Designing a minibinder against a HesB-like selenoprotein

The target is a HesB-like selenoprotein from Clostridiaceae, or possibly one domain of it: METLKKELLAMSDAAYEEFVQFLRSNQVEKNNIRITLAGYACSGPRFGLMVDDKKDGDMETVIKDLTFYIESNLYDEFEGFQILSTEENLGQGMVLRPNKVVESDCGTCSSCG

The starting binder has 84 residues: SPYYHELVREESVTLKDGRKVRVEVWARRDGDVWRLLFLIYVEGLSPSMALEVGSEKVRDVSEEVLDRAVERAVEKYERHILGQ

A model of the two together, with the target as the first chain:
């Protein structure tokens, strides 16, 4: 029996509203967004957002009028993502967060920081 | 995996409209060239959420090359914001 996968990307209604405002304040008017991984810092992985078209190997999810693309490799590593509103992130601003924390960077390494 | 970039520069830049951004430059060696990408965090708006701006190949990661690369990335970001 296969365990059902978590959603590729989850966000509350409040997070969606803030995210749309984030896009519009940055003059992003297109609805096709890619989540990318730049690499790892000592504090963990660093993700980016960009406008892009679908590519081979993408997983795709639609949230209202937005379409998100995520390479399957990223899903395999991070098991999906969340976008949290400022309130959900304890007043510290909107954030894109992986569902699974990569332990090899910092999660279990006390000497790293 | 083995194809990730490494963070090679992080700096704060004040835009012409007074907003502040934090720019991260990430680099990966690819044979005789380097591949750069840039993450831009807009402070005060979403300090933990980055836009990926630009992608370019450069011949090295000397300070002069990175200085000019950051200037180009910020100019691209500002031009996008100004609607041109």
């Amino acid at each position: 029996m296969e365990t059902l996968k978590k959603e590729l990307l989850a966000m509350s209604d409040a997070a969606y509203e803030e995210f749309v405002q984030f896009l519009r304040s940055n003059q992003v008017e297109k609805n096709n967004i890619r989540i990318t991984l730049a690499g790892y810092a000592c504090s963990g992985p660093r993700f980016g957002l960009m406008v892009d078209d679908k590519k081979d190997g993408d997983m795709e999810t639609v949230i209202k009028d937005l379409t998100f693309y995520i390479e399957s490799n990223l899903y395999d590593e991070f098991e999906g993502f969340q976008i949290l509103s400022t309130e959900e992130n304890l007043g510290q601003g909107m954030v894109l967060r992986p569902n699974k924390v990569v332990e090899s960077d910092c999660g279990t390494c006390s000497s790293c920081g | 995996s083995p194809y990730y970039h490494e963070l090679v520069r992080e700096e704060s830049v004040t835009l012409k409209d007074g907003r502040k951004v934090r720019v991260e430059v990430w680099a990966r060696r690819d044979g005789d060239v380097w591949r750069l990408l840039f993450l831009i965090y807009v402070e005060g708006l979403s300090p933990s959420m980055a836009l990926e701006v630009g992608s370019e190949k450069v011949r090295d990661v000397s300070e002069e090359v990175l200085d000019r690369a950051v200037e180009r990335a910020v100019e691209k970001y500002e031009r996008h914001i100004l609607g041109q």

The site spans the target's strands around T36 to Y40 and P45 to M50, a patch at M94 to L96, and a helix carrying F19, F22 and N26. At the start, the binder's fourth strand pairs with the backbone of target L49, while its W26 lies across target A38 to Y40. All structures and changes in binding here come from computation, not from experiment. Each trial makes substitutions in the current lead, the best design so far.

Do L45Q, S46P, A50N and E52H leave binding intact? No, they are predicted to impair it severely. Binder S46 lay against target F22, A50 paired with target L49, and E52 hydrogen-bonded to target T36. The variant has no reliable modelled placement, so its contacts cannot explain the loss.

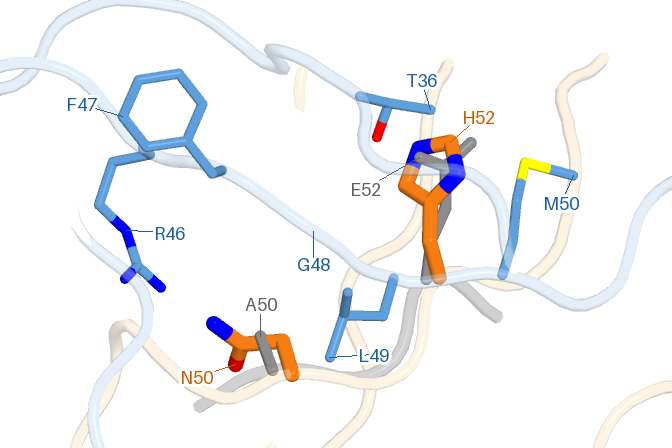
E52H and A50N near target T36 and R46 to M50, with old side chains gray, new ones orange and target residues blue. The close-ups each come from a single predicted structure, whose polar contacts are dashed; the text follows the consensus of the predictions, so the two can differ.

What do W26F, L37P, A50V and I81F do to binding? They weaken it greatly in the prediction. The smaller ring of binder F26 no longer reaches target Y40, although F81 finds target V28. Binder P37 and V50 keep their old contacts, but proline lacks a backbone NH and may strain its strand.

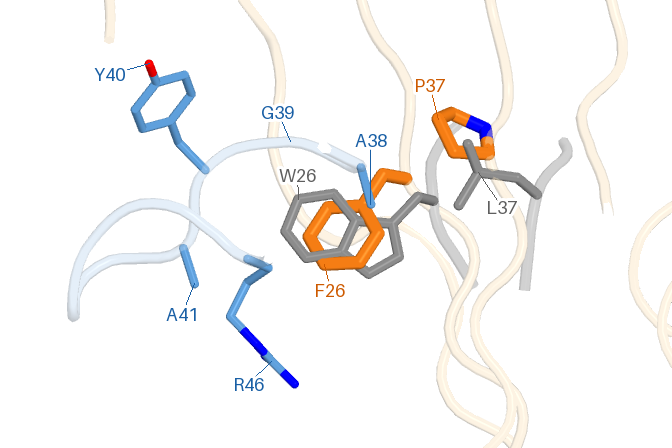
W26F and L37P beside target A38 to A41 and R46.

What are E43K, S46G, S48N and V65T likely to do to binding? Likely enhance it, and this design becomes the current lead. The pose shifts. Binder G46 trades packing on target F22 for a backbone hydrogen bond with target M94. Binder N48, replacing a serine that only grazed the target, bonds to the backbones of target F47 and L96. Binder K43 hardly touches and T65 makes no lasting contact, so the gain plausibly comes from the loop's new bonds, which suit exposed target backbone.

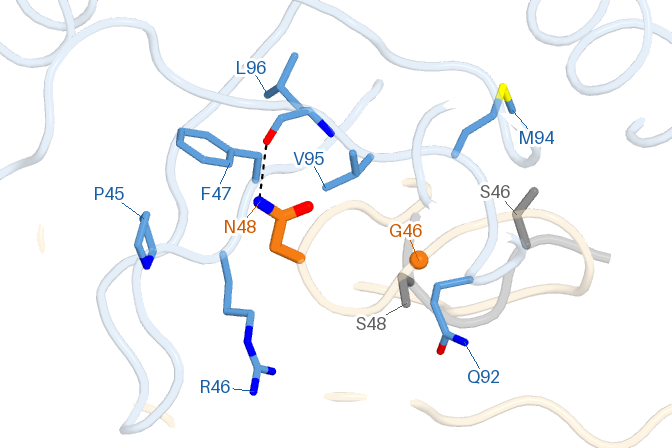
S48N and S46G near target F47 and M94 to L96, with the old binder laid onto the new pose.

Do H5E and V42Y make this a better binder? No, the prediction is for a much worse one. Binder E5 loses histidine's bonds to the backbone of target A38, and the bulky Y42 rests on target N26 where valine met F22. The pose moves, and binder Y4 and W26 both leave target Y40. Either substitution could be responsible.

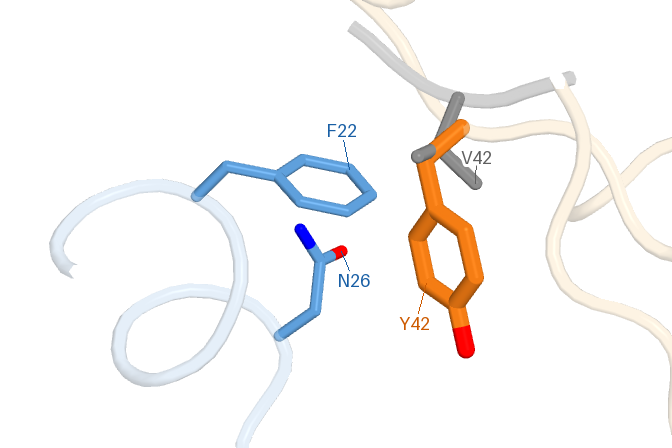
V42Y beside target F22 and N26.

Do Y3W and Y4H leave binding intact? Yes, predicted binding is essentially untouched, and the current lead stays. Binder position 3 makes no lasting contact either way, while H4 packs on target L37 and Y40 as tyrosine did. A smaller ring seems sufficient here.

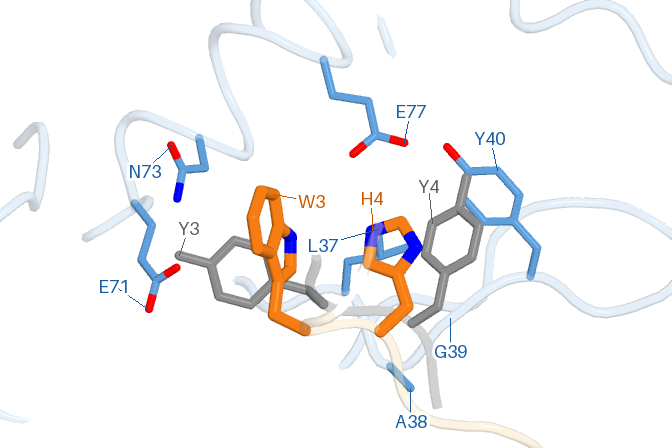
Y4H and Y3W near target L37 to Y40 and E77.

What do A50G and E63D do to binding? They are predicted to strengthen it, and both join the current lead. Binder G50 keeps alanine's backbone bonds to target F47 and L49, and binder L39 now packs on target F47. Since position 63 has no lasting contact, one reading is that losing the methyl group lets the surfaces settle closer, though A50G is not tested alone.

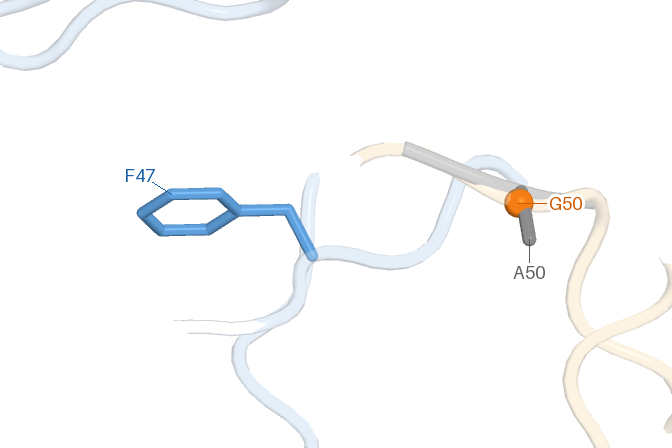
A50G beside target F47.

What are G50F, E52F, H80L and L82N likely to do to binding? Likely diminish it sharply. Binder G50 and E52 both paired with the target's backbone, whereas the phenylalanines merely brush target L49, and the bond to target T36 is gone. The pose shifts, with binder L80 on target V51 and N82 scarcely touching. The large rings probably prevent close strand pairing.

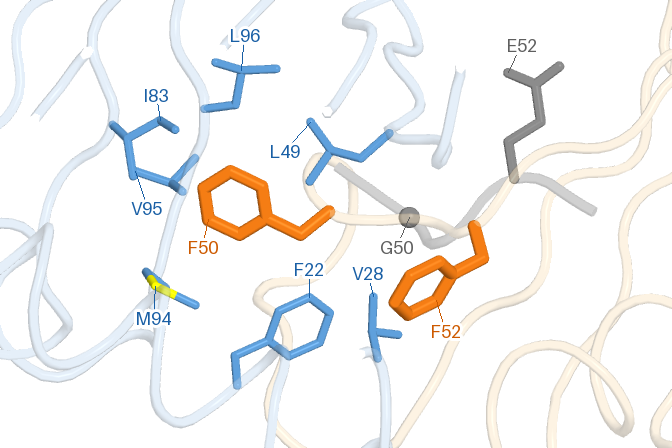
G50F and E52F near target F22, L49 and M94 to L96.

Do L37I, G50L, E52Y and Q84I make this a better binder? No, a far worse one by prediction. Binder L50 keeps a backbone bond to target L49 but loses the one to F47. In the shifted pose, Y52 gives up all of glutamate's contacts, I37 leaves target A38, and I84 finds no partner. Again, bulk on the pairing strand is a plausible cause.

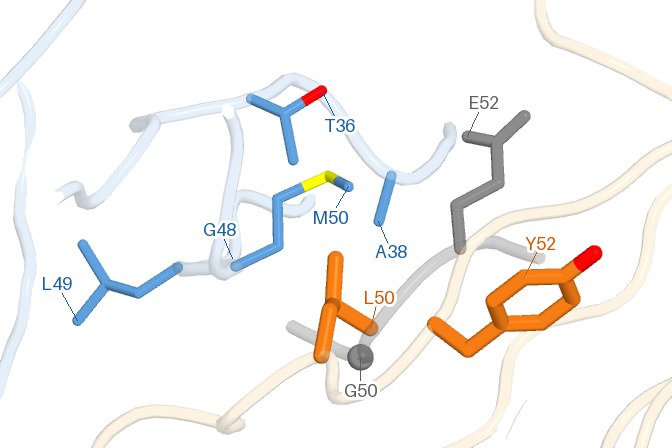
G50L and E52Y near target T36, G48 and L49, with the old binder laid onto the new pose.

Do L45F, G46E, L51V and E52L leave binding intact? No, predicted binding falls steeply. Binder F45 spreads from target F22 onto F19, I83, M94 and V95, and E46 adds a bond to target N89. But binder M49 loses target M94 and V95, the shorter V51 nearly leaves target F22, and L52 cannot bond to target T36. The new packing may simply displace useful contacts.

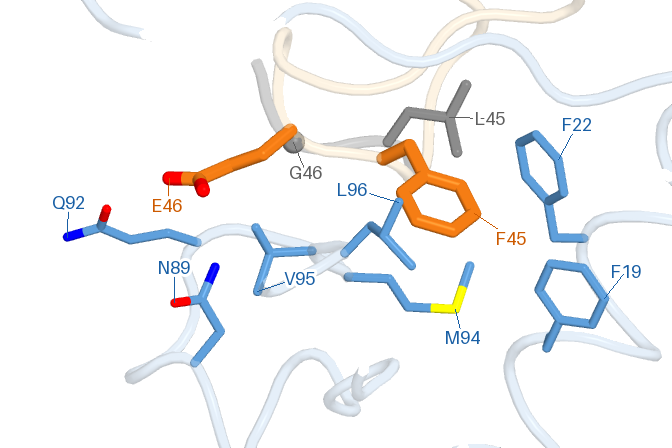
L45F and G46E near target F19, F22, N89 and M94 to L96.

What do Y4H, L39K, L45R and E52D do to binding? They are predicted to weaken it drastically. No dependable pose emerges, so explanations are tentative. Binder L39 and L45 packed on target F47 and F22, unwelcoming places for charges, and aspartate may be too short to reach target T36 as E52 did. Y4H, tolerated earlier, is a less likely culprit.

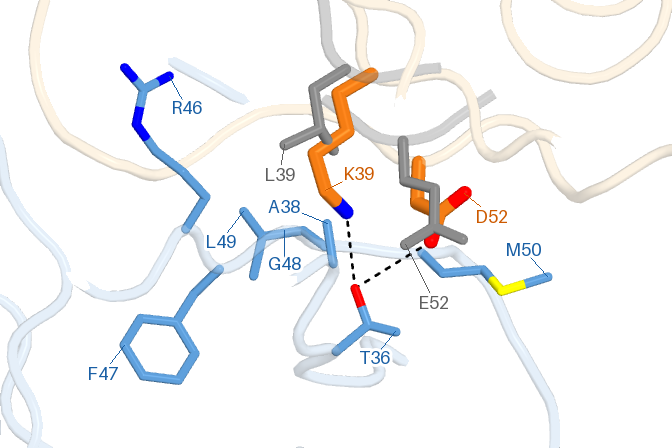
E52D and L39K near target T36, A38 and R46 to M50.

What are Y41K, V42A, N48S and G83K likely to do to binding? Likely reduce it a great deal. Where tyrosine only grazed target R46, binder K41 brings a positive charge close and may be repelled. Binder A42 and S48 keep their predecessors' contacts, and K83 just skims target Q27. Binder L39 also loses target F47.

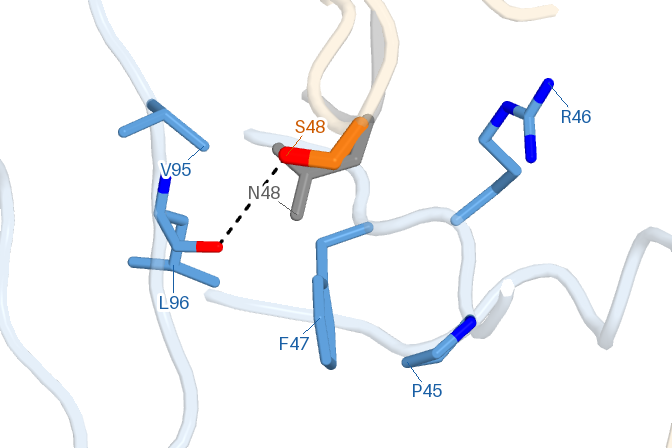
N48S near target P45 to F47, V95 and L96.

Do W26H, L37M, L45Y and N48P make this a better binder? No, it is predicted to be much worse. Binder H26 covers less than tryptophan, losing target Y40 and A41, and P48 lacks asparagine's bond to the backbone of target L96. Binder M37 keeps target A38, while Y45 reaches target M94, whose bond with binder G46 disappears. New backbone bonds to target Y40 apparently do not compensate.

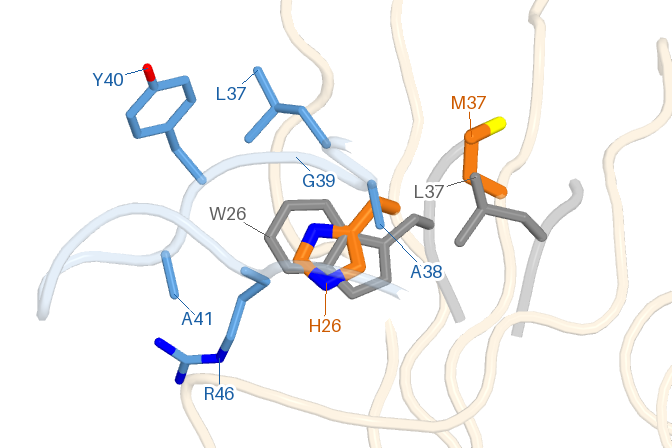
W26H and L37M beside target L37 to A41 and R46.

Do L39T, P47Q, N48D and L82Q leave binding intact? No, the modelled loss is large. The short, polar T39 of the binder gives up leucine's packing on target R46 and F47. Binder D48 loses the bond to the backbone of target L96, perhaps because its side chain cannot donate a hydrogen bond as asparagine's can. Binder Q47 keeps its backbone bond to target R46, and Q82 makes no lasting contact.

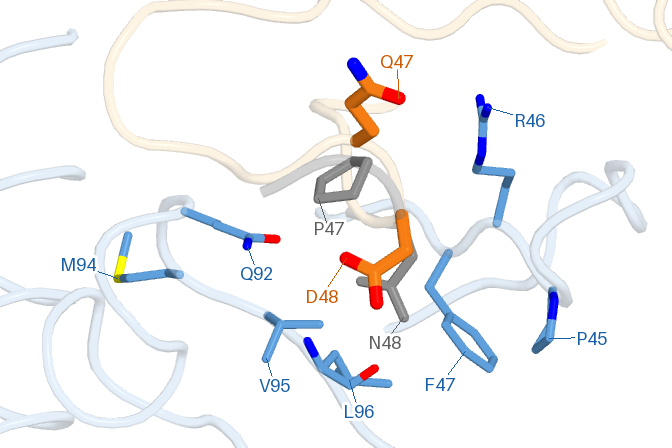
N48D and P47Q near target R46, F47 and M94 to L96.

What do H5Y and V42A do to binding? They weaken predicted binding. Binder Y5 keeps its backbone pairing with target A38 but loses the further bond histidine made there. Binder A42 still meets target F22, while L39 loses target F47. The missing histidine bond is a reasonable suspect, though it is not isolated.

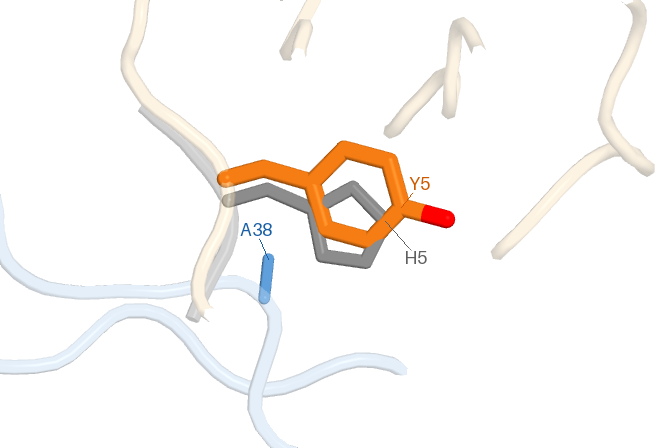
H5Y beside target A38.

What are V42A, P47D, E78R and G83K likely to do to binding? Likely enhance it, and they enter the current lead. Binder K83 bonds to the backbone of target Q27, which glycine did not, and binder M49 and I81 gain packing on target F47 and N26 respectively. Binder A42 and D47 keep their contacts, and R78 has no lasting one. Aspartate may suit the nearby target R46, though no salt bridge appears. The presence of V42A and G83K here suggests that their earlier partners caused those losses.

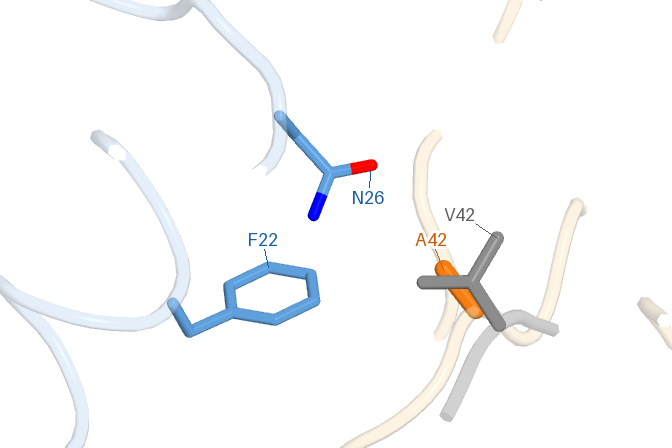
V42A beside target F22 and N26.

Do Y4N, Y41W, G46M and M49V make this a better binder? No, a considerably worse one is predicted. Binder N4 loses the ring's hold on target L37, Y40 and E77, and V49 falls short of target M94 and V95. Binder M46 packs there instead but forfeits its backbone bond to target M94. Binder W41 gains packing on target R46, seemingly too little to offset this.

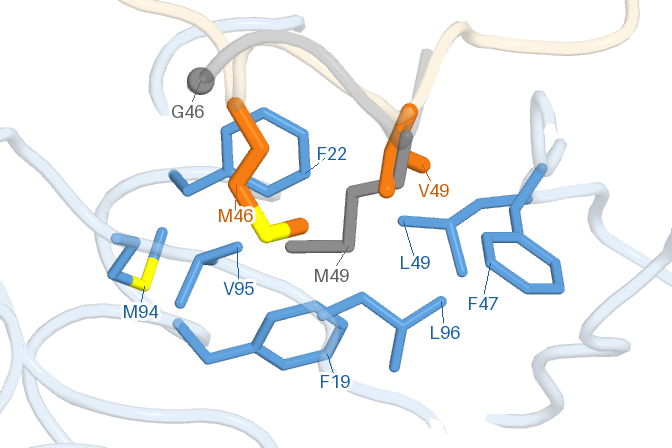
M49V and G46M near target F19, F22, F47 and M94 to L96.

Do G46S and N48S leave binding intact? No, restoring these starting serines is predicted to impair it badly. Both keep their hydrogen bonds, and binder S46 even adds one to target M94. Packing suffers elsewhere: binder position 48 leaves target V95, L39 leaves target F47, and A42 leaves target F22. The glycine and asparagine together may set the loop's shape.

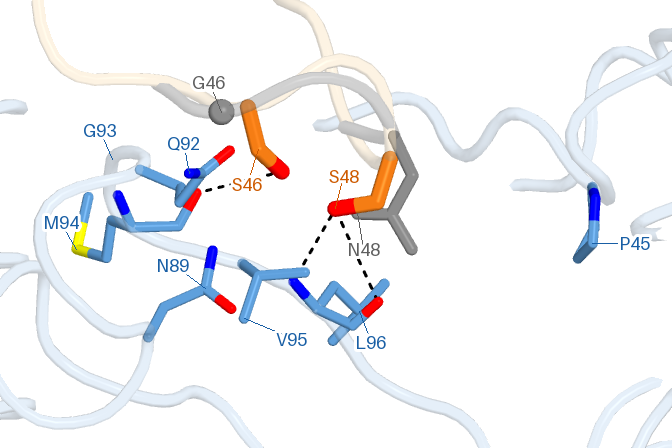
N48S and G46S near target P45 and Q92 to L96.

What do E24V, L37F, Y41N and L45F do to binding? They weaken it heavily in the model. Binder V24 cannot form glutamate's salt bridge with target R46, F37 loses target A38, and N41 makes no lasting contact. Binder F45 again spreads onto target F19 and M94, without rescuing the design.

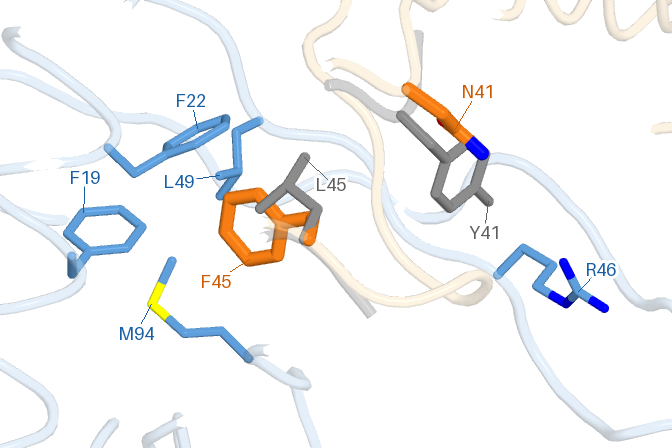
L45F and Y41N near target F19, F22, R46 and M94.

What are S1Y, R19Y, N48L and Y77Q likely to do to binding? Likely diminish it greatly. Binder L48 still packs on target V95, but its nonpolar side chain cannot bond to the backbone of target L96. Binder Q77 loses tyrosine's bond to target N26, and K83 loses target Q27. Neither new tyrosine engages the target, so the lost polar contacts are the likelier cause.

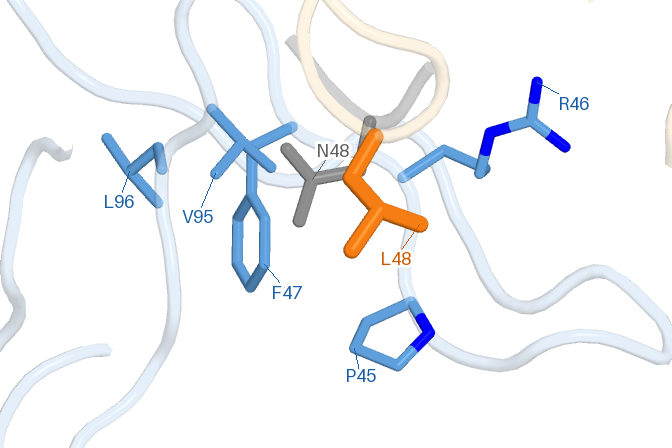
N48L near target F47, V95 and L96.

The best design overall carries V42A, E43K, S46G, P47D, S48N, A50G, E63D, V65T, E78R and G83K. Its modelled interface is confident, and it is predicted to bind far better than the start: SPYYHELVREESVTLKDGRKVRVEVWARRDGDVWRLLFLIYAKGLGDNMGLEVGSEKVRDVSDETLDRAVERAVEKYRRHILKQ

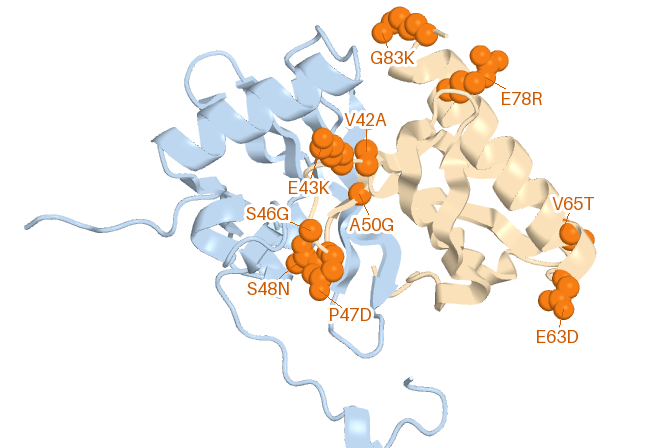
The whole final complex, with the target pale blue, the binder pale orange and side chains that differ from the start as orange spheres.

For this target, the predictions favor a binder that fits closely against exposed backbone, although substitutions came in groups and each preference is an inference. The core is binder positions 46 to 52: glycine at 46 beside target M94, asparagine at 48 to bond with target L96, a long hydrophobic methionine at 49, glycine at 50 pairing with target F47 and L49, and glutamate at 52 for target T36.

Around that core, they favor binder leucines at 45 and 51 on target F22 and at 39 on target F47, and a broad tryptophan at 26 over target A38 to A41. A ring at binder position 4 and histidine at 5 hold the same edge. Binder E24 suits target R46, while Y77 and K83 offer hydrogen bonds to target N26 and Q27. They disfavor bulk at binder positions 50 and 52, polar replacements for the packing leucines, added positive charge beside target R46, and larger loop residues that gain packing at the expense of existing contacts.